Biochemist: The target is the LexA repressor DNA-binding domain-containing protein from Acinetobacter.

Target sequence: MKQHSTVEQFEKMALVLKNSIEKRGKTSISDIQEWIGCNYSKSKRFAFQLREAGYLQSDNARPMGLKPTDKAKQLFWVAI

Starting nanobody, numbered sequentially: EVQLVESGGGLVQPGGSLTLSCAASGSTLSIKIMAWYRQAPGKKRELVAGIIPGVGTAYADSVKGRFTISRDNAKNSVYLQMNSLRAEDTAVYYCAVWRLRSGEFIHWGQGTLVTVSS

Folding the sequences together gives this model.
Amino acid sequence: MKQHSTVEQFEKMALVLKNSIEKRGKTSISDIQEWIGCNYSKSKRFAFQLREAGYLQSDNARPMGLKPTDKAKQLFWVAI
Amino acid sequence: EVQLVESGGGLVQPGGSLTLSCAASGSTLSIKIMAWYRQAPGKKRELVAGIIPGVGTAYADSVKGRFTISRDNAKNSVYLQMNSLRAEDTAVYYCAVWRLRSGEFIHWGQGTLVTVSS
């Protein structure tokens, strides 16, 4: 996502990152759906955009688990 | 503790331009989520523009095409270039950083007043 987006999309991306950093354990796409009020596909797209940008990392579990990277933690002044 | 200081506000005629600046101390802005908000009299504070490093920029529909958010890493500063200003852009403009520290999700500057009037 190199083009600018709506402020709504900006706020949702920031909330996904914030909540994933605060959550104990892995974040699922279902968690993201609950946090930002979007359907599965849209929530997955947000997650993958953040993964592409280096803010989230995924595992090989089913369902897929997501964790914040050190880059994401630095974004919010959270200790690595 | 991070400190955010906005400047560049003032009185300008409709159609004019202003550049708002936000200088930071106590933190490096180049790796932070930064935003500009505004609050007009009698209205709620609204998000105008934002940057997520490595992702991109975002704008409210009401300012898209007229406002540009940018940053200068050497000066540890964030800017809002405001062009084609309208009376409805009159507001106090706030620089903000999104953070998790000390229970504060959004940390605000003091604000700078922009008045668009003949």

Structural biologist: All structures and binding outcomes here are predictions, untested by experiment.

Biochemist: What does isoleucine in place of the binder's Ala58 do?

Structural biologist: It is predicted to destabilize the complex. Ala58, in CDR2, rests against the target's Thr6 and Phe10, and the variant has no reliable pose. A branched side chain may not fit there.

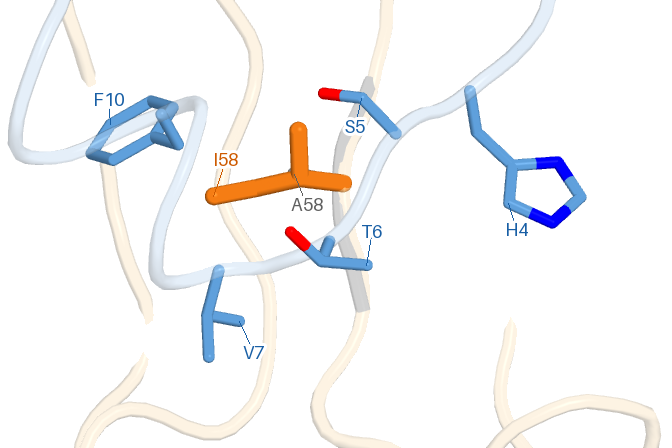
Isoleucine (orange) in place of Ala58 (gray), laid onto the parent pose, with target residues including Thr6 and Phe10 in blue. The close-ups each come from a single predicted structure, whose polar contacts are dashed; the discussion ignores those that don't recur across predictions.

Biochemist: And threonine in place of the binder's Gly50?

Structural biologist: That variant is expected to be a weaker binder. This CDR2 glycine only grazes the target's Phe10, yet adding a side chain leaves the docking uncertain, perhaps through crowding.

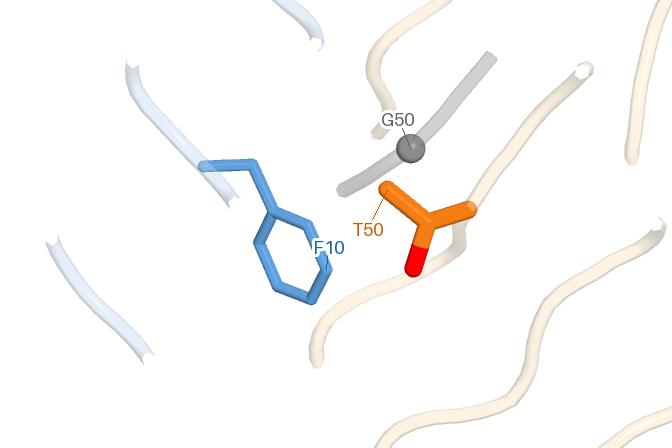
Threonine in place of Gly50, with target Phe10.

Biochemist: What about threonine in place of Lys32, in CDR1?

Structural biologist: It is about level by the score, so the parent sequence stays. Lysine brushes the target's Gln74, Leu75 and Trp77, and threonine only Leu75. Such light contacts seem to contribute little.

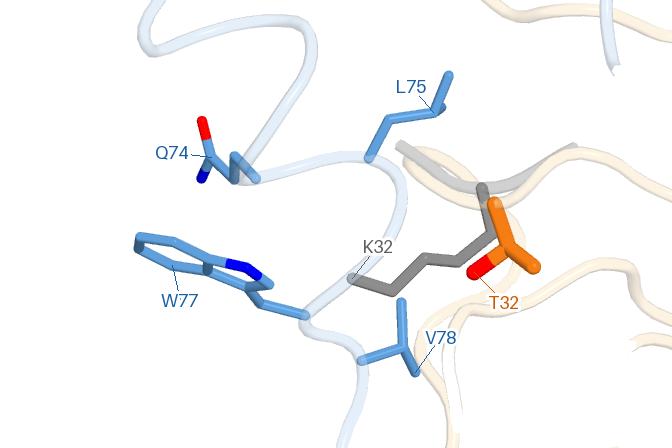
Threonine in place of Lys32, with target Gln74, Leu75 and Trp77.

Biochemist: How does serine in place of Pro53, in CDR2, fare?

Structural biologist: It is inferior by the score. Proline lies against the target's Leu75 while its backbone hydrogen-bonds to Tyr55. Serine yields no dependable pose, possibly because the ring both supplies nonpolar contact and steadies the loop.

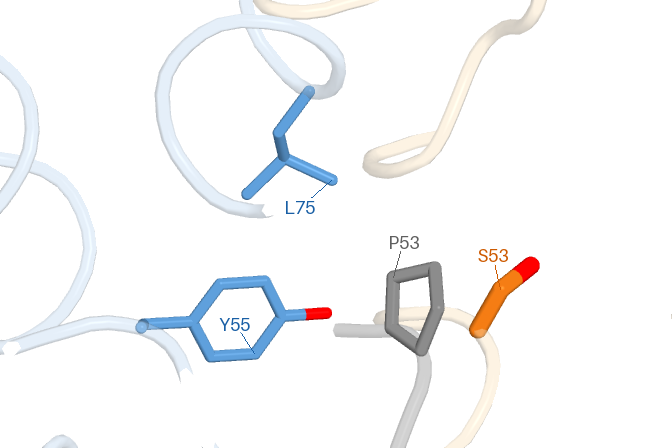
Serine in place of Pro53 on the parent pose, with target Tyr55 and Leu75.

Biochemist: And glutamate in place of the binder's Gly50?

Structural biologist: It is predicted to destabilize the complex greatly, and no convincing arrangement emerges. Glutamate would probably force bulk and charge against the target's nonpolar Phe10.

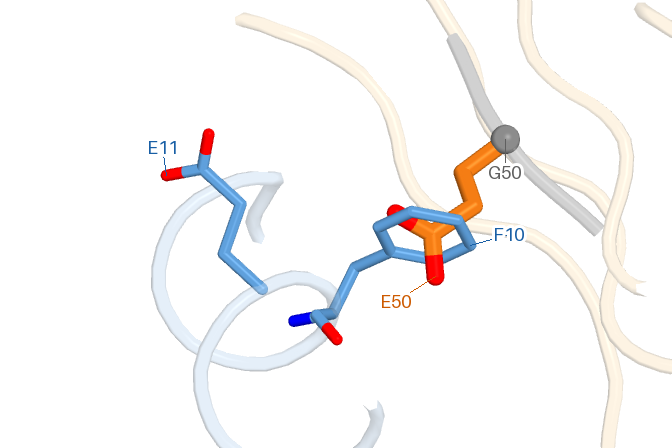
Glutamate in place of Gly50 on the parent pose, with target Phe10 and Glu11.

Biochemist: What happens with leucine in place of Ile33, in CDR1?

Structural biologist: This variant is expected to be a far stronger binder and becomes the parent sequence. Isoleucine contacts the target's Phe10, Leu75 and Phe76. Leucine gives up Phe76 but adds Met13, Ala14 and a backbone-to-backbone hydrogen bond with Leu75. Moving the branch outward may let it settle deeper into this hydrophobic patch.

Elsewhere, the binder's Val2 meets target Trp77, and its Lys32 and Tyr37 hydrogen-bond to the target's Phe76 backbone and Glu11, respectively. Binder Pro53 loses its bond to target Tyr55.

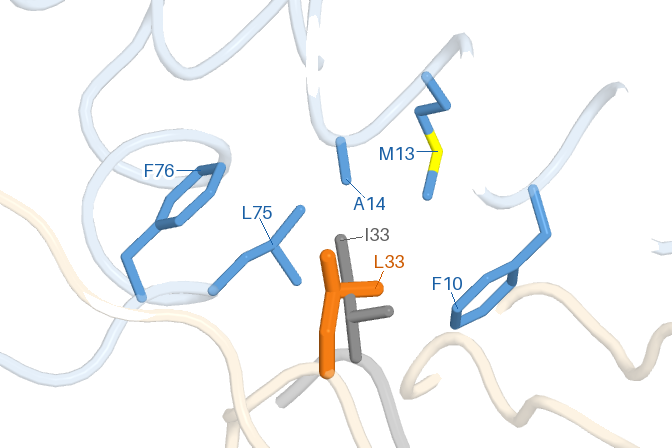
Leucine in place of Ile33, with target Phe10, Met13, Ala14, Leu75 and Phe76.

Biochemist: And valine in place of that Leu33?

Structural biologist: It is far inferior by the score, with no trustworthy pose. Valine is shorter and branches near the backbone, so it probably cannot span the target's Phe10, Met13, Ala14 and Leu75 as leucine does.

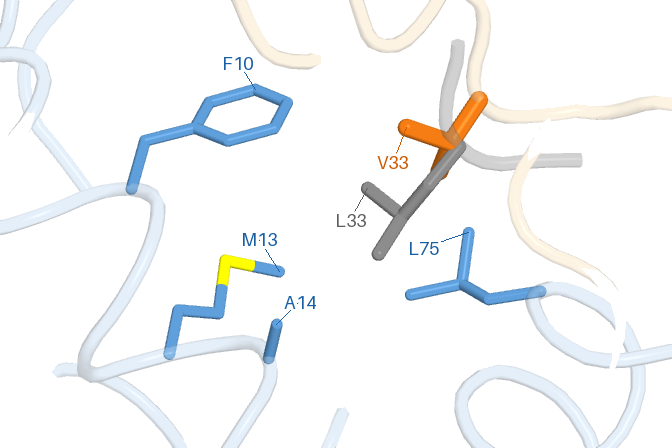
Valine in place of Leu33, with target Phe10, Met13, Ala14 and Leu75.

Biochemist: In CDR3, what does phenylalanine in place of Leu100 do?

Structural biologist: It is predicted to destabilize the complex severely. Leucine nestles against the target's Lys18, Ile21 and Phe76, and its backbone bonds to that of Trp77. The variant cannot be placed confidently, suggesting that a rigid ring is a poor fit.

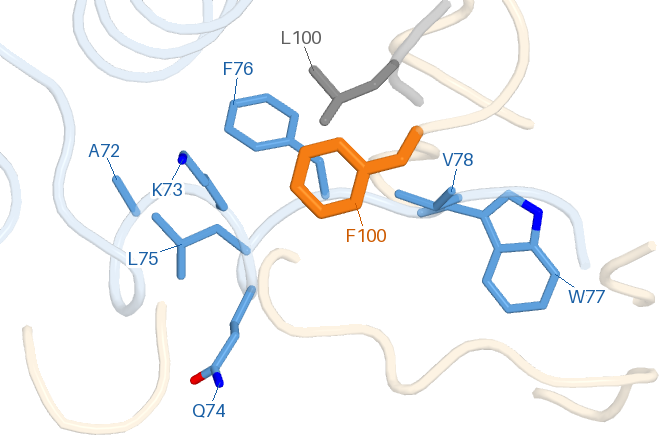
Phenylalanine in place of Leu100 on the parent pose, with target Leu75, Phe76 and Trp77.

Biochemist: And proline in place of Phe105, in the same loop?

Structural biologist: The result is expected to be a much weaker binder. Phenylalanine covers the target's Ala14, Leu15 and Lys18, whereas proline gives no settled pose. Losing the aromatic surface and constraining the backbone could both contribute.

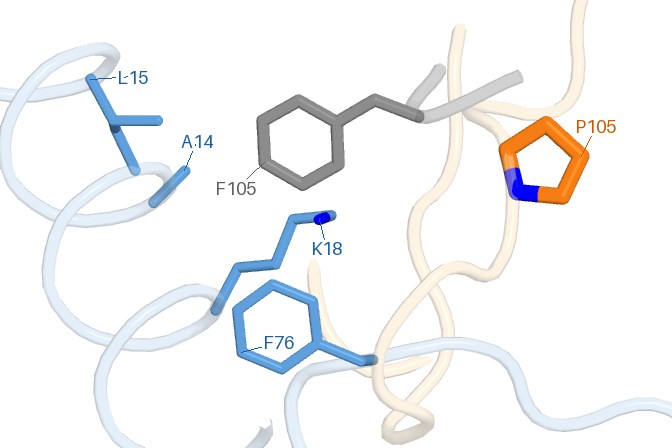
Proline in place of Phe105 on the parent pose, with target Ala14, Leu15 and Lys18.

Biochemist: This step puts isoleucine in place of Gly50 and asparagine in place of Ala58. How does the binder fare?

Structural biologist: It is far inferior by the score and lacks a reliable pose. Both original residues border the target's Phe10, and alanine also meets its Ser5. Crowding is plausible, though neither edit can be blamed alone.

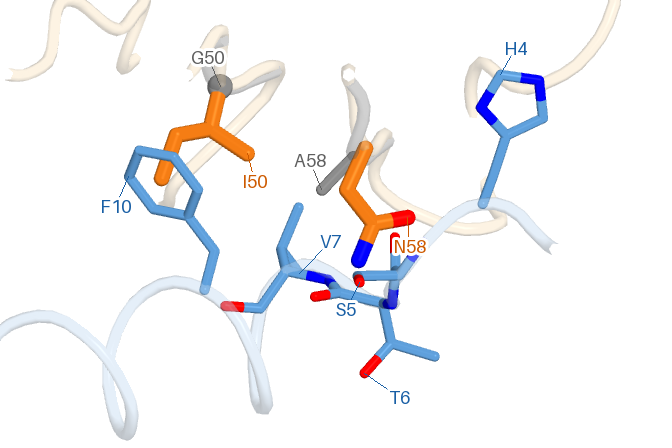
Isoleucine in place of Gly50 and asparagine in place of Ala58 on the parent pose, with target Ser5 and Phe10.

Biochemist: What about tryptophan in place of Ser27, in CDR1, with phenylalanine in place of Arg99, in CDR3?

Structural biologist: Together they are predicted to destabilize the complex. Both original residues lean on the target's Trp77. The new tryptophan finds no steady partner, and phenylalanine only skims target Lys18 and Phe76. The bond from binder Tyr37 to target Glu11 also disappears. Losing contact with Trp77 may matter, but the edits' effects cannot be separated.

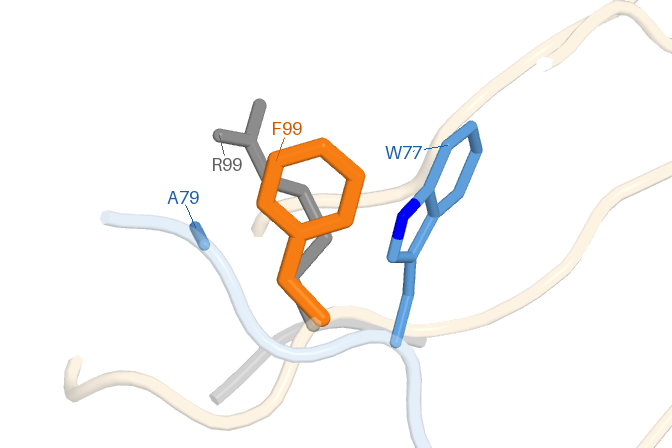
Phenylalanine in place of Arg99, with target Trp77 and Ala79.

Biochemist: And tyrosine in place of the binder's Lys32, with isoleucine in place of its Trp98?

Structural biologist: That combination is expected to be a far weaker binder. Lys32 bonds to the target's Phe76 backbone and touches Trp77. Trp98, in CDR3, contacts target Phe10, Ala14 and Phe76 and pairs backbones with Trp77. The variant's placement is uncertain, and either edit could be responsible.

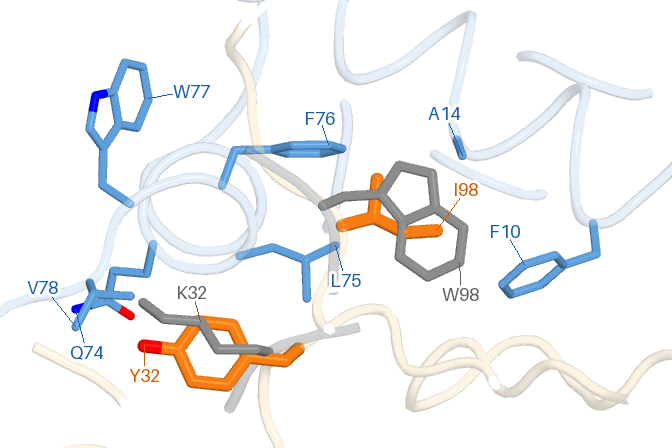
Tyrosine in place of Lys32 and isoleucine in place of Trp98, with target Phe10, Phe76 and Trp77.

Biochemist: What does tyrosine in place of Ile52, in CDR2, do?

Structural biologist: It is predicted to stabilize the complex and joins the parent sequence. Isoleucine contacts the target's Phe10, Met13 and Tyr55. Tyrosine keeps the first two and hydrogen-bonds to Ser5, so a ring with a polar tip seems to suit this spot. The binder's Val55 and Ala58 also gain target Gln3 and Val7, respectively, though some packing is lost, including that of binder Leu33 against Met13.

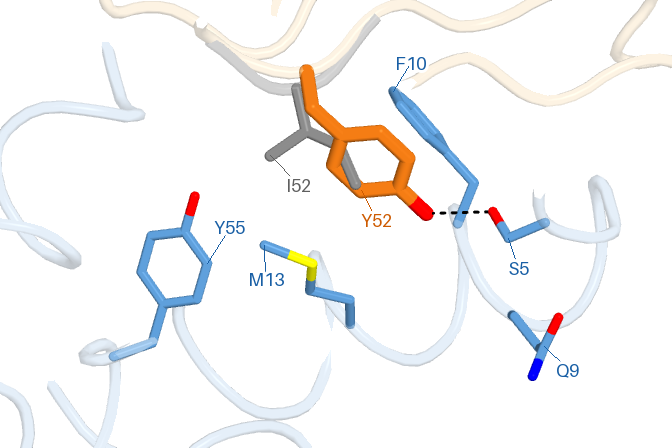
Tyrosine in place of Ile52, with target Ser5, Phe10, Met13 and Tyr55.

Biochemist: And lysine in place of the binder's Gly50?

Structural biologist: By the score it is far inferior, and no credible pose appears. As with the other replacements here, the likely problem is too little room beside the target's Phe10, whatever the charge.

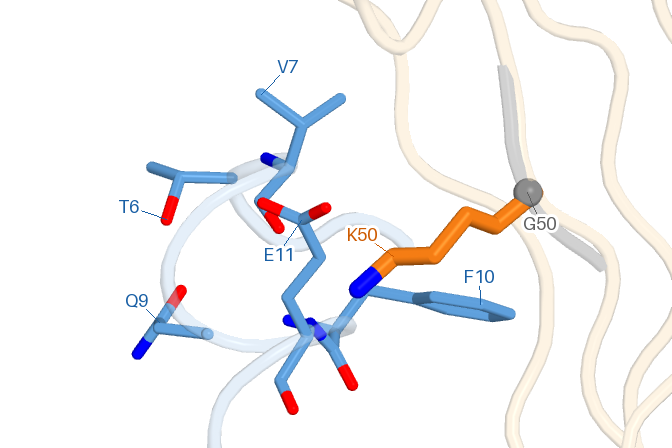
Lysine in place of Gly50 on the parent pose, with target Val7, Phe10 and Glu11.

Biochemist: How about tryptophan in place of the binder's Tyr52, with tyrosine in place of its Trp98?

Structural biologist: This step is superior by the score, and both edits enter the parent sequence. Trp52 gives up the bond to target Ser5 but adds Met1, Leu17, Tyr55 and Leu75 to Phe10 and Met13. Tyr98 keeps target Phe10, Phe76 and the Trp77 backbone bond, losing Ala14.

The binder's Tyr59 now pairs backbones with target Ser5, while its Tyr37 loses the bond to Glu11. Broader packing by the larger ring may explain the gain, but neither edit is tested alone.

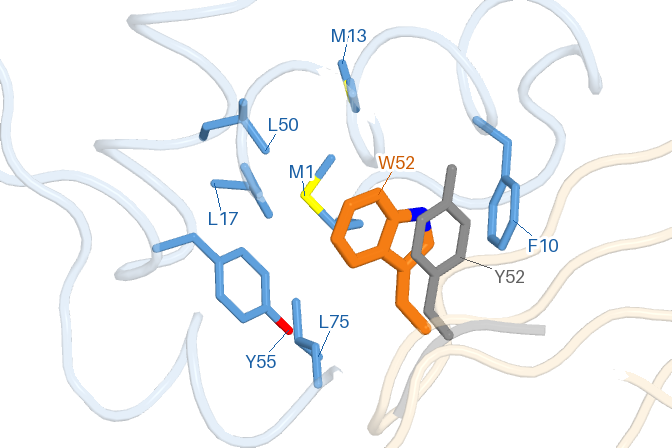
Tryptophan in place of Tyr52, with target Met1, Phe10, Met13, Leu17, Tyr55 and Leu75.

Biochemist: And alanine in place of the binder's Leu33?

Structural biologist: It is predicted to destabilize the complex greatly. Leucine touches the target's Phe10, Ala14, Leu75 and Phe76, while alanine retains only Leu75, without the backbone bond. Binder Tyr37 and Trp52 gain hydrogen bonds, but these apparently cannot offset the lost packing.

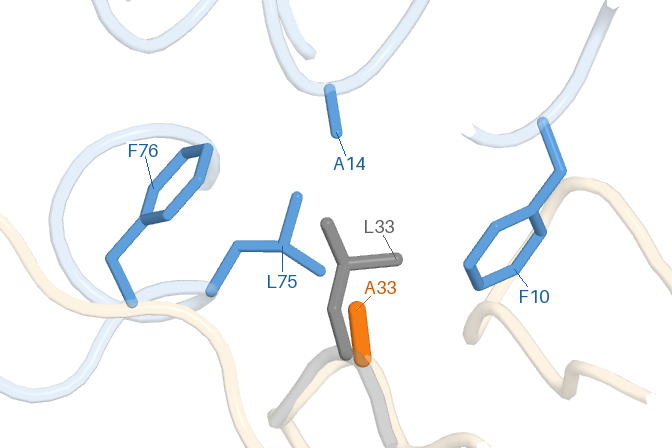
Alanine in place of Leu33, with target Phe10, Ala14, Leu75 and Phe76.

Biochemist: Which design ranks highest overall?

Structural biologist: The one carrying Leu33, Trp52 and Tyr98. It has a confidently modelled interface and is expected to be a far stronger binder than the start.

Its sequence is: EVQLVESGGGLVQPGGSLTLSCAASGSTLSIKLMAWYRQAPGKKRELVAGIWPGVGTAYADSVKGRFTISRDNAKNSVYLQMNSLRAEDTAVYYCAVYRLRSGEFIHWGQGTLVTVSS

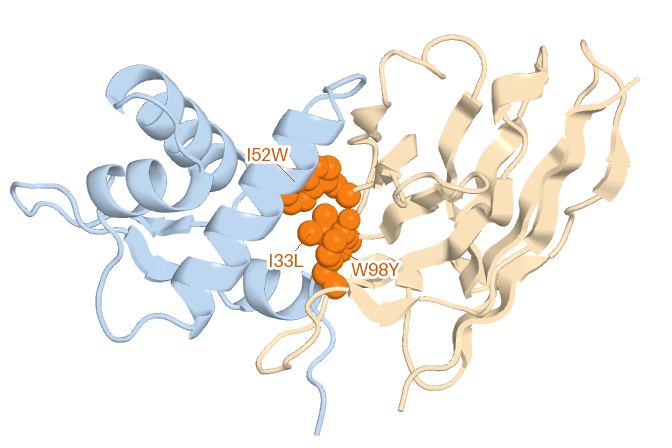
The final complex, with the target pale blue, the binder pale orange and side chains that differ from the start as orange spheres.

Biochemist: What does this target want from a binder?

Structural biologist: The predictions favor closely fitted hydrophobic cover over the target's Phe10, Met13, Leu75 and Phe76. On the binder, that means leucine at 33, a large aromatic at 52 and probably an aromatic at 98, with Pro53 alongside and Leu100 and Phe105 against the target helix around Lys18. Backbone hydrogen bonds flank this core, linking binder Thr57 and Tyr59 to target Ser5, and binder Tyr98 and Leu100 to target Trp77.

They also favor keeping the binder's Gly50 and Ala58 small, since light contact need not mean spare room. They disfavor added bulk or charge at 50, shorter or beta-branched residues at 33, serine at 53, phenylalanine at 100 and proline at 105.